# Mutating a minibinder against a PIN family toxin

The target is a bacterial protein of the PIN family, the putative toxin component of a toxin-antitoxin system.

Target sequence: MSADRPKIRAVFDCMVFLQGAARRESPAGACLLLVELEAVELYLSKEIIAEVRDVLTRPRVKQKFPALTEQLVDRFLAVLEKRAVLIPNVPRVFTYERDLKDEPYINLAIAAGASYLVSRDSDILDLRTPSRPDCDRLRNCAPRLQIVDPVAFLVELRRSEQSRY

Starting binder sequence: DKSKLDLIYNFAQRLLTLLKRQRKKNDEEILYWAEAFFELMMDIFEILKGDGDEEENKKMPKLFKKIKKELKKWKKELEEQ

Predicted complex (target, then binder):
């Protein structure tokens, strides 16, 4: 009996979506391409979709990135929703009072059984630090979850493919 | 899937342009992630190439060769610093 290798399951934080939508030739843009190519299985929740839409349509974001028109944002999100797996009911099992806005991404990663949470946010990345109490609590909820920035994600996927021999 | 091959081709063209445009800045981070991502694109192309037409399948290896050449130039220049 042979076991199929599981797909790489990932959750991206909001800034990965913003950076990737705004600048396709970037580490975040590369991560999004891997989702479109179905090399990465991206998970979403309704709460996260709503936040990404809100952020991408903010006046200051449109001012900084004029190419992010309403039409481009709609198309971008439609592509993501077509490729991603929607988890309809994400339990709040992890609390992160220091940064409440990041809890939905963390809890989605737990619910999805994700291998990776991809983020450049310092509060999320701090969850990697072994001496911190929040890191210990997260490891109890999701012992195999790796928190990486977009560059580290790409490098890890490359190494995983090379060892697949 | 021809649409996935189009996505790879378009991104690879943009990556080549980025590499040529940014080379003088000698940014090690760009080299690091671009090399990792380029290898992933090549692997995905090999899985998908049977789905594309003959012309598309011939254009992609030529583009990959250009990207590989540009990455070698980047590595050589960064080593000389």
């Amino acid at each position: 009996m042979s076991a199929d290798r599981p797909k790489i399951r990932a959750v991206f934080d909001c800034m990965v979506f913003l950076q990737g939508a705004a600048r396709r030739e970037s580490p975040a843009g590369a991560c999004l391409l891997l989702v479109e190519l179905e090399a990465v299985e991206l998970y979403l929740s309704k709460e996260i979709i709503a936040e990404v839409r809100d952020v991408l349509t903010r006046p200051r974001v449109k001012q900084k990135f004029p190419a992010l028109t309403e039409q481009l944002v709609d198309r971008f999100l439609a592509v993501l929703e077509k490729r991603a797996v929607l988890i309809p009911n994400v339990p709040r099992v992890f609390t992160y009072e220091r940064d409440l806005k990041d809890e939905p991404y963390i809890n989605l990663a737990i619910a999805a059984g994700a291998s990776y949470l991809v983020s450049r946010d310092s509060d999320i990345l701090d969850l990697r630090t072994p001496s911190r109490p929040d890191c210990d609590r997260l490891r109890n909820c999701a012992p195999r979850l790796q928190i990486v920035d977009p560059v580290a994600f790409l490098v890890e996927l490359r190494r995983s493919e090379q060892s697949r021999y | 899937d021809k649409s996935k091959l189009d996505l790879i081709y378009n991104f690879a063209q943009r990556l080549l342009t980025l590499l040529k445009r940014q080379r003088k800045k000698n940014d090690e981070e760009i080299l690091y992630w671009a090399e990792a991502f380029f290898e992933l694109m090549m692997d995905i192309f090999e899985i998908l190439k049977g789905d594309g037409d003959e012309e598309e399948n011939k254009k992609m290896p030529k583009l990959f060769k250009k990207i590989k050449k540009e990455l070698k130039k980047w590595k050589k220049e960064l080593e000389e610093q």

All structures and binding effects here are computed rather than measured, and they may be mistaken.

## Around target Arg120 and Leu37

The first mutant changes binder glutamate 29 to leucine. The glutamate sits on the binder's second helix and forms a salt bridge, a pairing of opposite charges, with target Arg120.

Predicted affinity decreases. Leu29 finds no lasting partner, and two contacts elsewhere disappear: binder Phe11 with target Arg24, and binder Ile44 with target Leu37. A greasy side chain may be a poor match for this charged neighborhood.

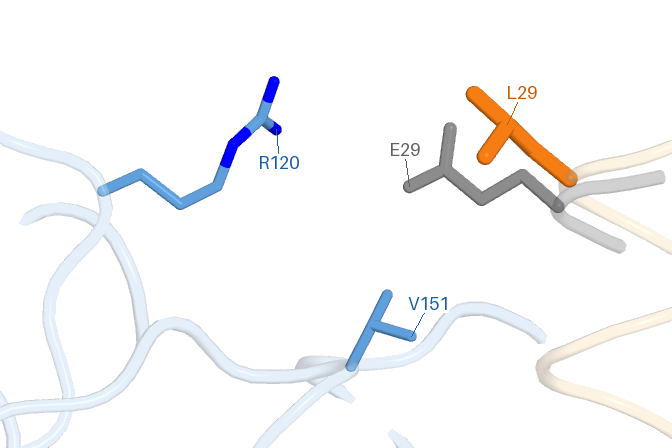
Binder glutamate 29 to leucine, with the old side chain in gray, the new one in orange, and target Arg120 and Val151 in blue. Throughout, dashed lines are the polar contacts of just the one model drawn; the text goes by what most predictions agree on, which may be fewer bonds.

On the first helix, binder leucine 7, which rests against target Leu37, is changed to glutamate. The result is a predicted loss. Glu7 gives up the hydrophobic contact and brings its negative charge close to target Glu36, so repulsion is a likely contributor.

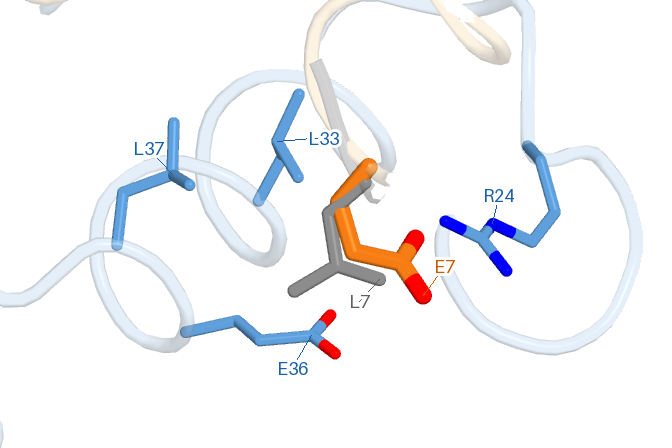
Binder leucine 7 to glutamate, beside target Arg24, Leu33, Glu36 and Leu37.

## The hydrophobic surface of the target helices

Next comes phenylalanine 37 to tyrosine, on the binder's second helix. The phenylalanine ring lies against target Ala30, Leu33, Leu34 and Leu154.

Predicted affinity decreases sharply, and the binder can no longer be placed reliably on the target, so there are no new contacts to inspect. Tyrosine adds only a hydroxyl group, but this nonpolar patch probably offers it neither room nor a hydrogen-bonding partner.

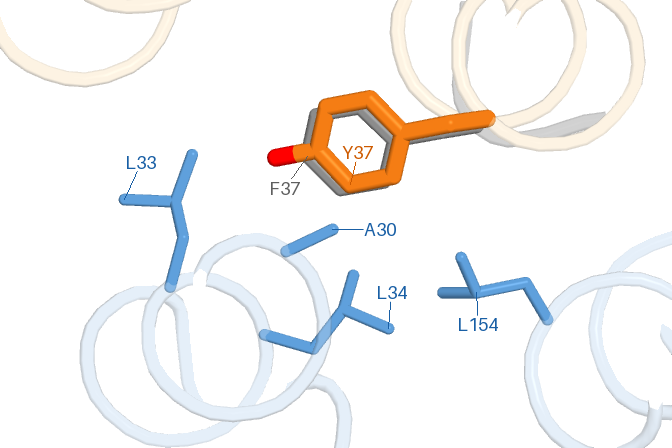
Binder phenylalanine 37 to tyrosine, among target Ala30, Leu33, Leu34 and Leu154.

One helical turn along, binder leucine 40 touches target Leu157 and Arg158. Mutating it to methionine gives a predicted loss. Met40 keeps both neighbors and also reaches target Leu154, while binder Asp43 gains a salt bridge to target Arg158. These added contacts do not explain the result, though holding a flexible methionine in place may cost more than they return.

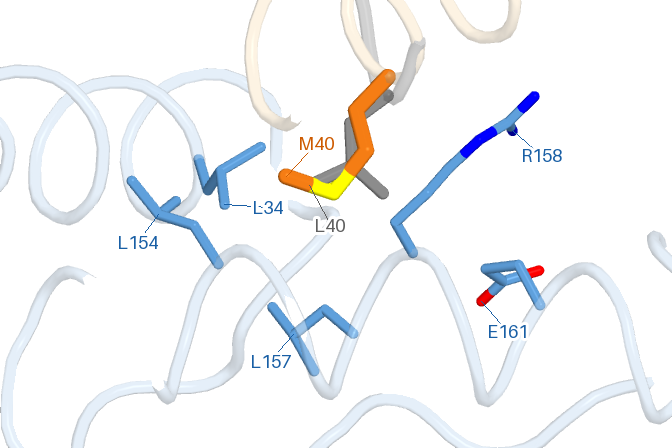
Binder leucine 40 to methionine, with target Leu154, Leu157 and Arg158 nearby.

## The target loop at Glu25

Binder leucine 18, on the first helix, leans on target Glu25, and this mutant changes it to arginine. Predicted affinity decreases. Arg18 still touches Glu25 and makes a hydrogen bond to its backbone, but forms no salt bridge with it. One possibility is that this bond does not repay the cost of drawing a charged group partly out of water.

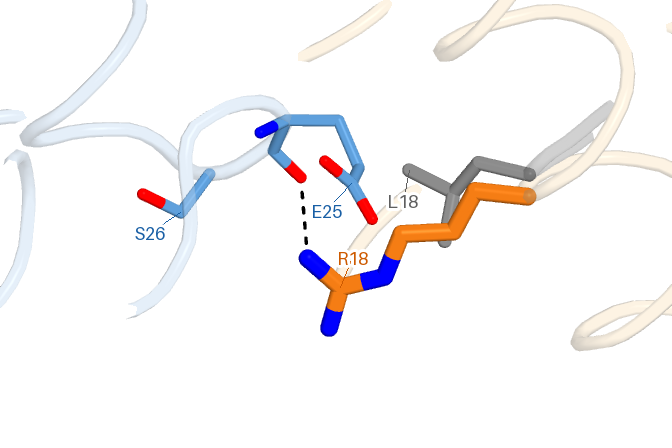
Binder leucine 18 to arginine, next to target Glu25 and Ser26.

Two binder mutations now come together: tryptophan 33 to phenylalanine and leucine 40 to valine. Trp33, on the second helix, spans target Glu25, Ser26, Pro27, Val151 and Leu154, while Leu40 meets target Leu157 and Arg158.

The pair brings a predicted loss. Phe33 trades target Val151 for Ala30, and Val40 lets go of target Leu157. Both side chains are smaller and may fill the interface less well, but this mutant cannot separate their effects.

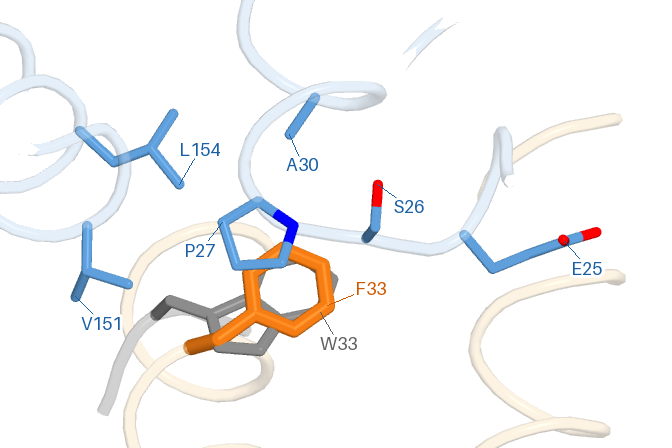
Binder tryptophan 33 to phenylalanine, with target Glu25, Ser26, Pro27, Ala30, Val151 and Leu154.

## Along the target's C-terminal helix

Still working from the starting design, the next mutant changes binder tyrosine 32 to isoleucine. The tyrosine, on the second helix, lies across target Val151 and Val155.

There is a large predicted gain. Ile32 only grazes the two valines, while binder Leu7 picks up a contact with target Leu33. The contacts alone hardly account for so large an effect. Perhaps the bulky ring props the proteins apart, and a smaller side chain lets the binder settle. This mutant becomes the best design so far, and Ile32 is carried forward.

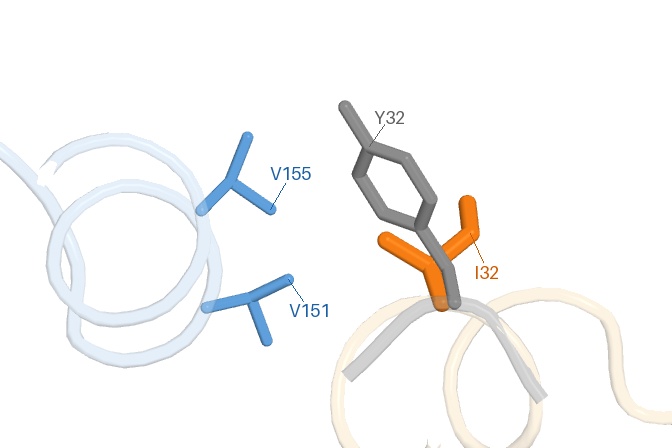
Binder tyrosine 32 to isoleucine, opposite target Val151 and Val155.

Farther along the same helix, binder aspartate 43, which just brushes target Glu161, is changed to glutamate. Predicted affinity is essentially unchanged. The longer Glu43 lies against Glu161, bringing like charges together, while binder Phe11 gains contact with target Gly29 and binder Leu18 with target Glu25. Extra packing and repulsion may cancel, and Asp43 stays.

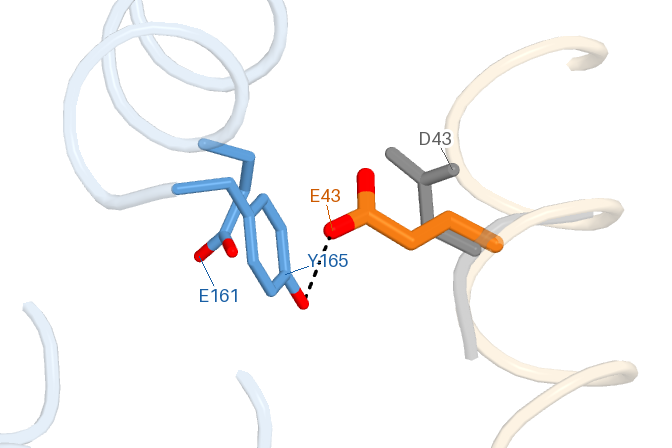
Binder aspartate 43 to glutamate, near target Glu161 and Tyr165.

Binder leucine 40 to valine is now tried alone, again replacing a side chain that touches target Leu157 and Arg158. Compared with the best design so far, predicted affinity decreases. Val40 retains both partners, so the difference probably lies in how closely it fits. With methionine and valine both disfavored, the site seems to prefer leucine's particular length and branching.

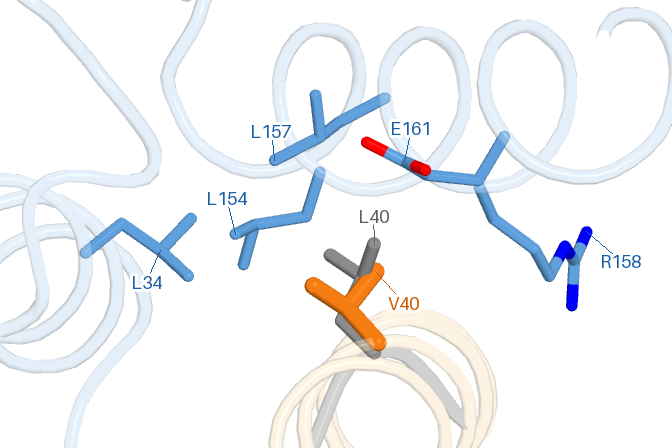
Binder leucine 40 to valine, facing target Leu34, Leu157 and Arg158.

## Charged residues around the rim

This mutant changes binder glutamate 29 to arginine. In the best design so far, the glutamate pairs with target Arg120 and touches target Val151.

Predicted affinity holds about level, although Arg29 makes no consistent contact with the target. The salt bridge therefore looks dispensable, at least with Ile32 present, and the earlier loss with leucine may have more to do with putting a nonpolar group here. Glu29 is retained.

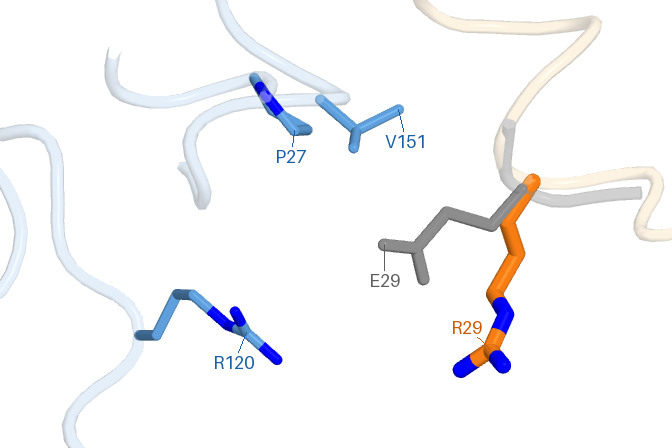
Binder glutamate 29 to arginine, with target Pro27, Arg120 and Val151.

The next mutant combines leucine 18 to histidine on the binder's first helix with isoleucine 47 to arginine on its second. At this stage both old residues make only glancing contact, Leu18 with target Glu25 and Ile47 with target Arg5.

Predicted affinity increases. His18 sits against Glu25, and Arg47 forms a salt bridge with target Glu161, despite lying near the positive Arg5. Binder Phe11 gains target Gly29, while binder Leu7 loses target Leu33 and binder Ile44 loses target Leu37. The new charge pair, the closer fit at the loop, or both could be responsible. The two mutations are carried forward together.

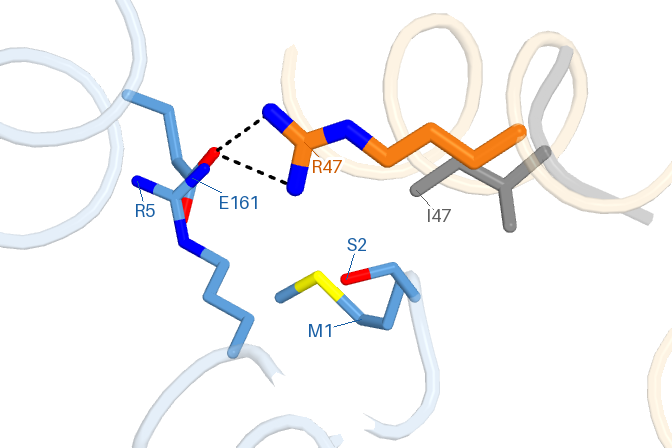
Binder isoleucine 47 to arginine, among target Met1, Ser2, Arg5 and Glu161.

## The target helix bearing Leu33 and Leu37

On the binder's first helix, leucine 7 to phenylalanine is paired with isoleucine 8 to valine. Both old residues touch target Leu37.

A large predicted loss follows. Both new residues still reach Leu37, Phe7 adds target Glu36, and binder Ile44 regains Leu37, so the contacts give no clear explanation. The ring might crowd the target helix, or the shorter valine might leave a gap, but neither mutation can be blamed alone.

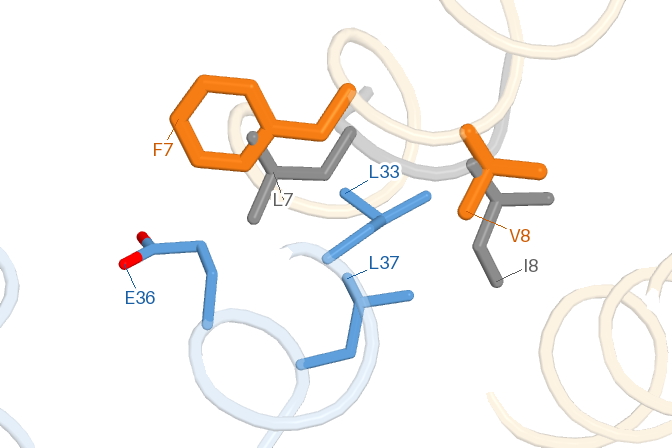
Binder leucine 7 to phenylalanine and isoleucine 8 to valine, beside target Leu33, Glu36 and Leu37.

Binder phenylalanine 37, still in contact with target Ala30, Leu33, Leu34 and Leu154, is changed to isoleucine. This mutant shows a predicted gain.

Ile37 keeps the first three partners and releases Leu154. Around it, binder Leu7 now reaches target Glu36, binder Leu40 reaches target Leu34, and binder Met41 reaches target Leu33, although binder Phe11 loses target Arg24. A compact, fully nonpolar residue plausibly lets its neighbors close in, which also fits the poor showing of the larger, more polar tyrosine. Ile37 joins the best design so far.

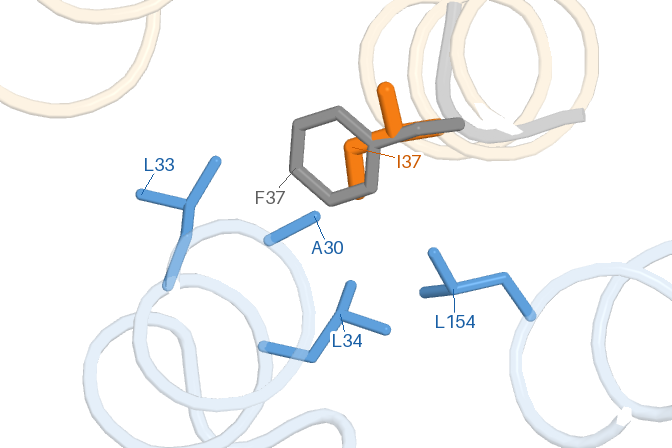
Binder phenylalanine 37 to isoleucine, against target Ala30, Leu33, Leu34 and Leu154.

Binder isoleucine 44, on the second helix and currently touching target Leu37, is mutated to glutamate. No clear predicted gain or loss results. Glu44 also touches Leu37, presumably through the nonpolar stem of its side chain while the charged tip stays in water. The design keeps Ile44.

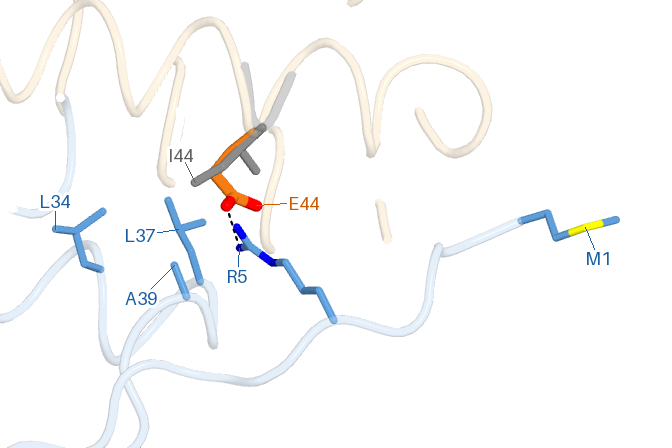
Binder isoleucine 44 to glutamate, with target Arg5, Leu34, Leu37 and Ala39.

## The outer edges of the interface

Near the beginning of the binder's first helix, serine 3 has no regular partner on the target. Changing it to glutamate leaves predicted affinity about where it was. Glu3 does form a salt bridge with target Arg83, but exposed charges already interact well with water, so pairing them probably adds little. The mutation is not kept.

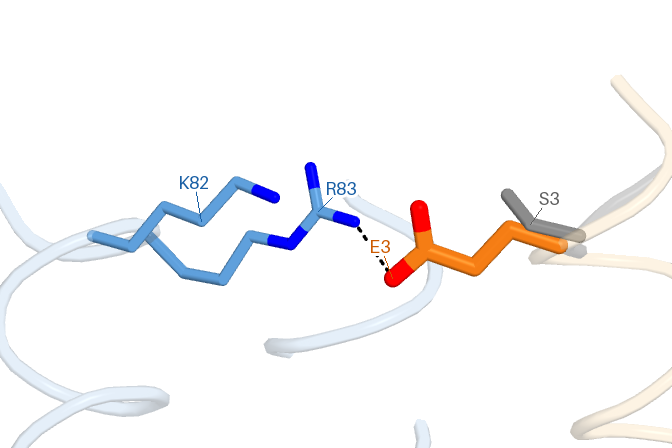
Binder serine 3 to glutamate, near target Lys82 and Arg83.

Another double mutant changes binder lysine 4 to isoleucine and leucine 7 to glutamine. Lys4 lies along target Leu37 and Glu38, forming a salt bridge with the latter, and Leu7 contacts target Glu36 and Leu37.

Predicted affinity stays much the same. Ile4 keeps both neighbors without the salt bridge, and Gln7 touches only Glu36. Unless the mutations offset each other, this suggests that position 7 accepts a neutral polar residue more readily than a negative one. Neither is carried forward.

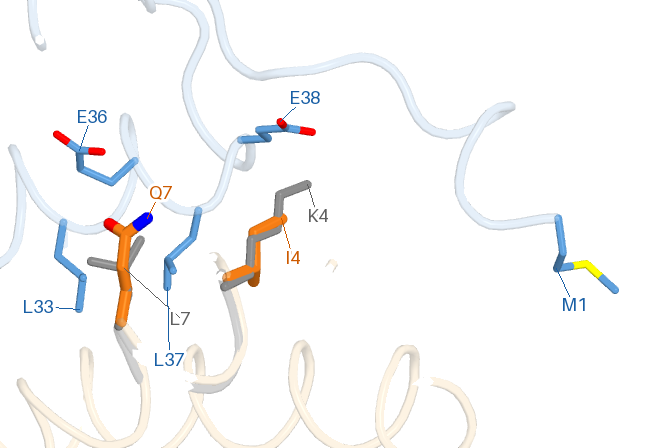
Binder lysine 4 to isoleucine and leucine 7 to glutamine, alongside target Glu36, Leu37 and Glu38.

On the second helix, binder glutamate 39 is changed to glycine. The glutamate lies against target Arg158 in a salt bridge and makes a hydrogen bond to target Gln162.

Predicted affinity shows no appreciable change. Gly39 loses both polar interactions and is left with only faint contact to Arg158. As at position 3, a charge pair that looks attractive seems to contribute little overall. Glu39 remains.

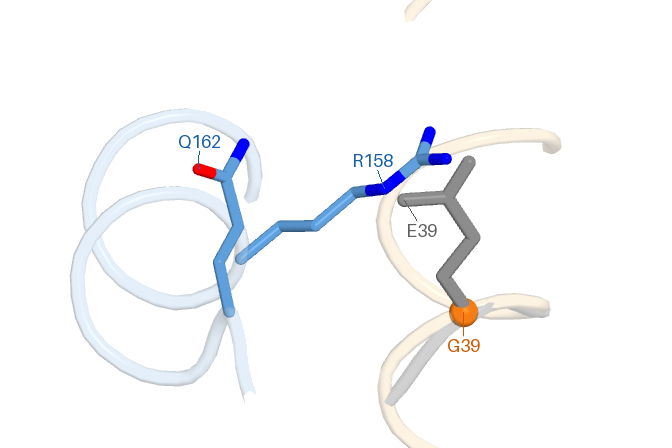
Binder glutamate 39 to glycine, with target Arg158 and Gln162.

## The interface as a whole

The best design overall carries four mutations: leucine 18 to histidine, tyrosine 32 to isoleucine, phenylalanine 37 to isoleucine and isoleucine 47 to arginine. It shows a large predicted gain over the start, and its interface is modelled with confidence.

Final binder sequence: DKSKLDLIYNFAQRLLTHLKRQRKKNDEEILIWAEAIFELMMDIFERLKGDGDEEENKKMPKLFKKIKKELKKWKKELEEQ

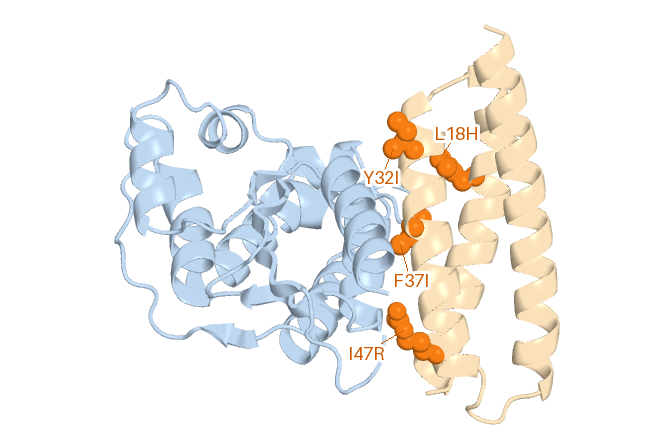
The whole final complex, with the target in pale blue, the binder in pale orange, and the side chains that differ from the start as orange spheres.

The predictions favor a hydrophobic core of carefully sized side chains. On the binder, this means isoleucine at 37 against target Ala30, Leu33 and Leu34, leucine at 40 against target Leu34, Leu157 and Arg158, and isoleucine in place of tyrosine at 32. Binder Trp33 spans the target's Glu25 loop and Val151, and binder Ile8 covers target Leu37. Both seem worth keeping, though each is changed only alongside another residue. Binder Phe11, Ala36 and Met41 complete the nonpolar face and binder Arg14 pairs with target Glu25, but their preferences are untested.

At the rim, the predictions favor binder His18 and Arg47 as a pair, with His18 against target Glu25 and Arg47 reaching target Met1, Glu161 and Tyr165. Salt bridges from binder positions 3, 4, 29 and 39 appear optional, and position 44 accepts either isoleucine or glutamate.

The binder residues to avoid, according to the predictions, are tyrosine at 37, methionine or valine at 40, leucine at 29, arginine at 18, glutamate at 7 beside target Glu36, and the combination of Phe7 with Val8.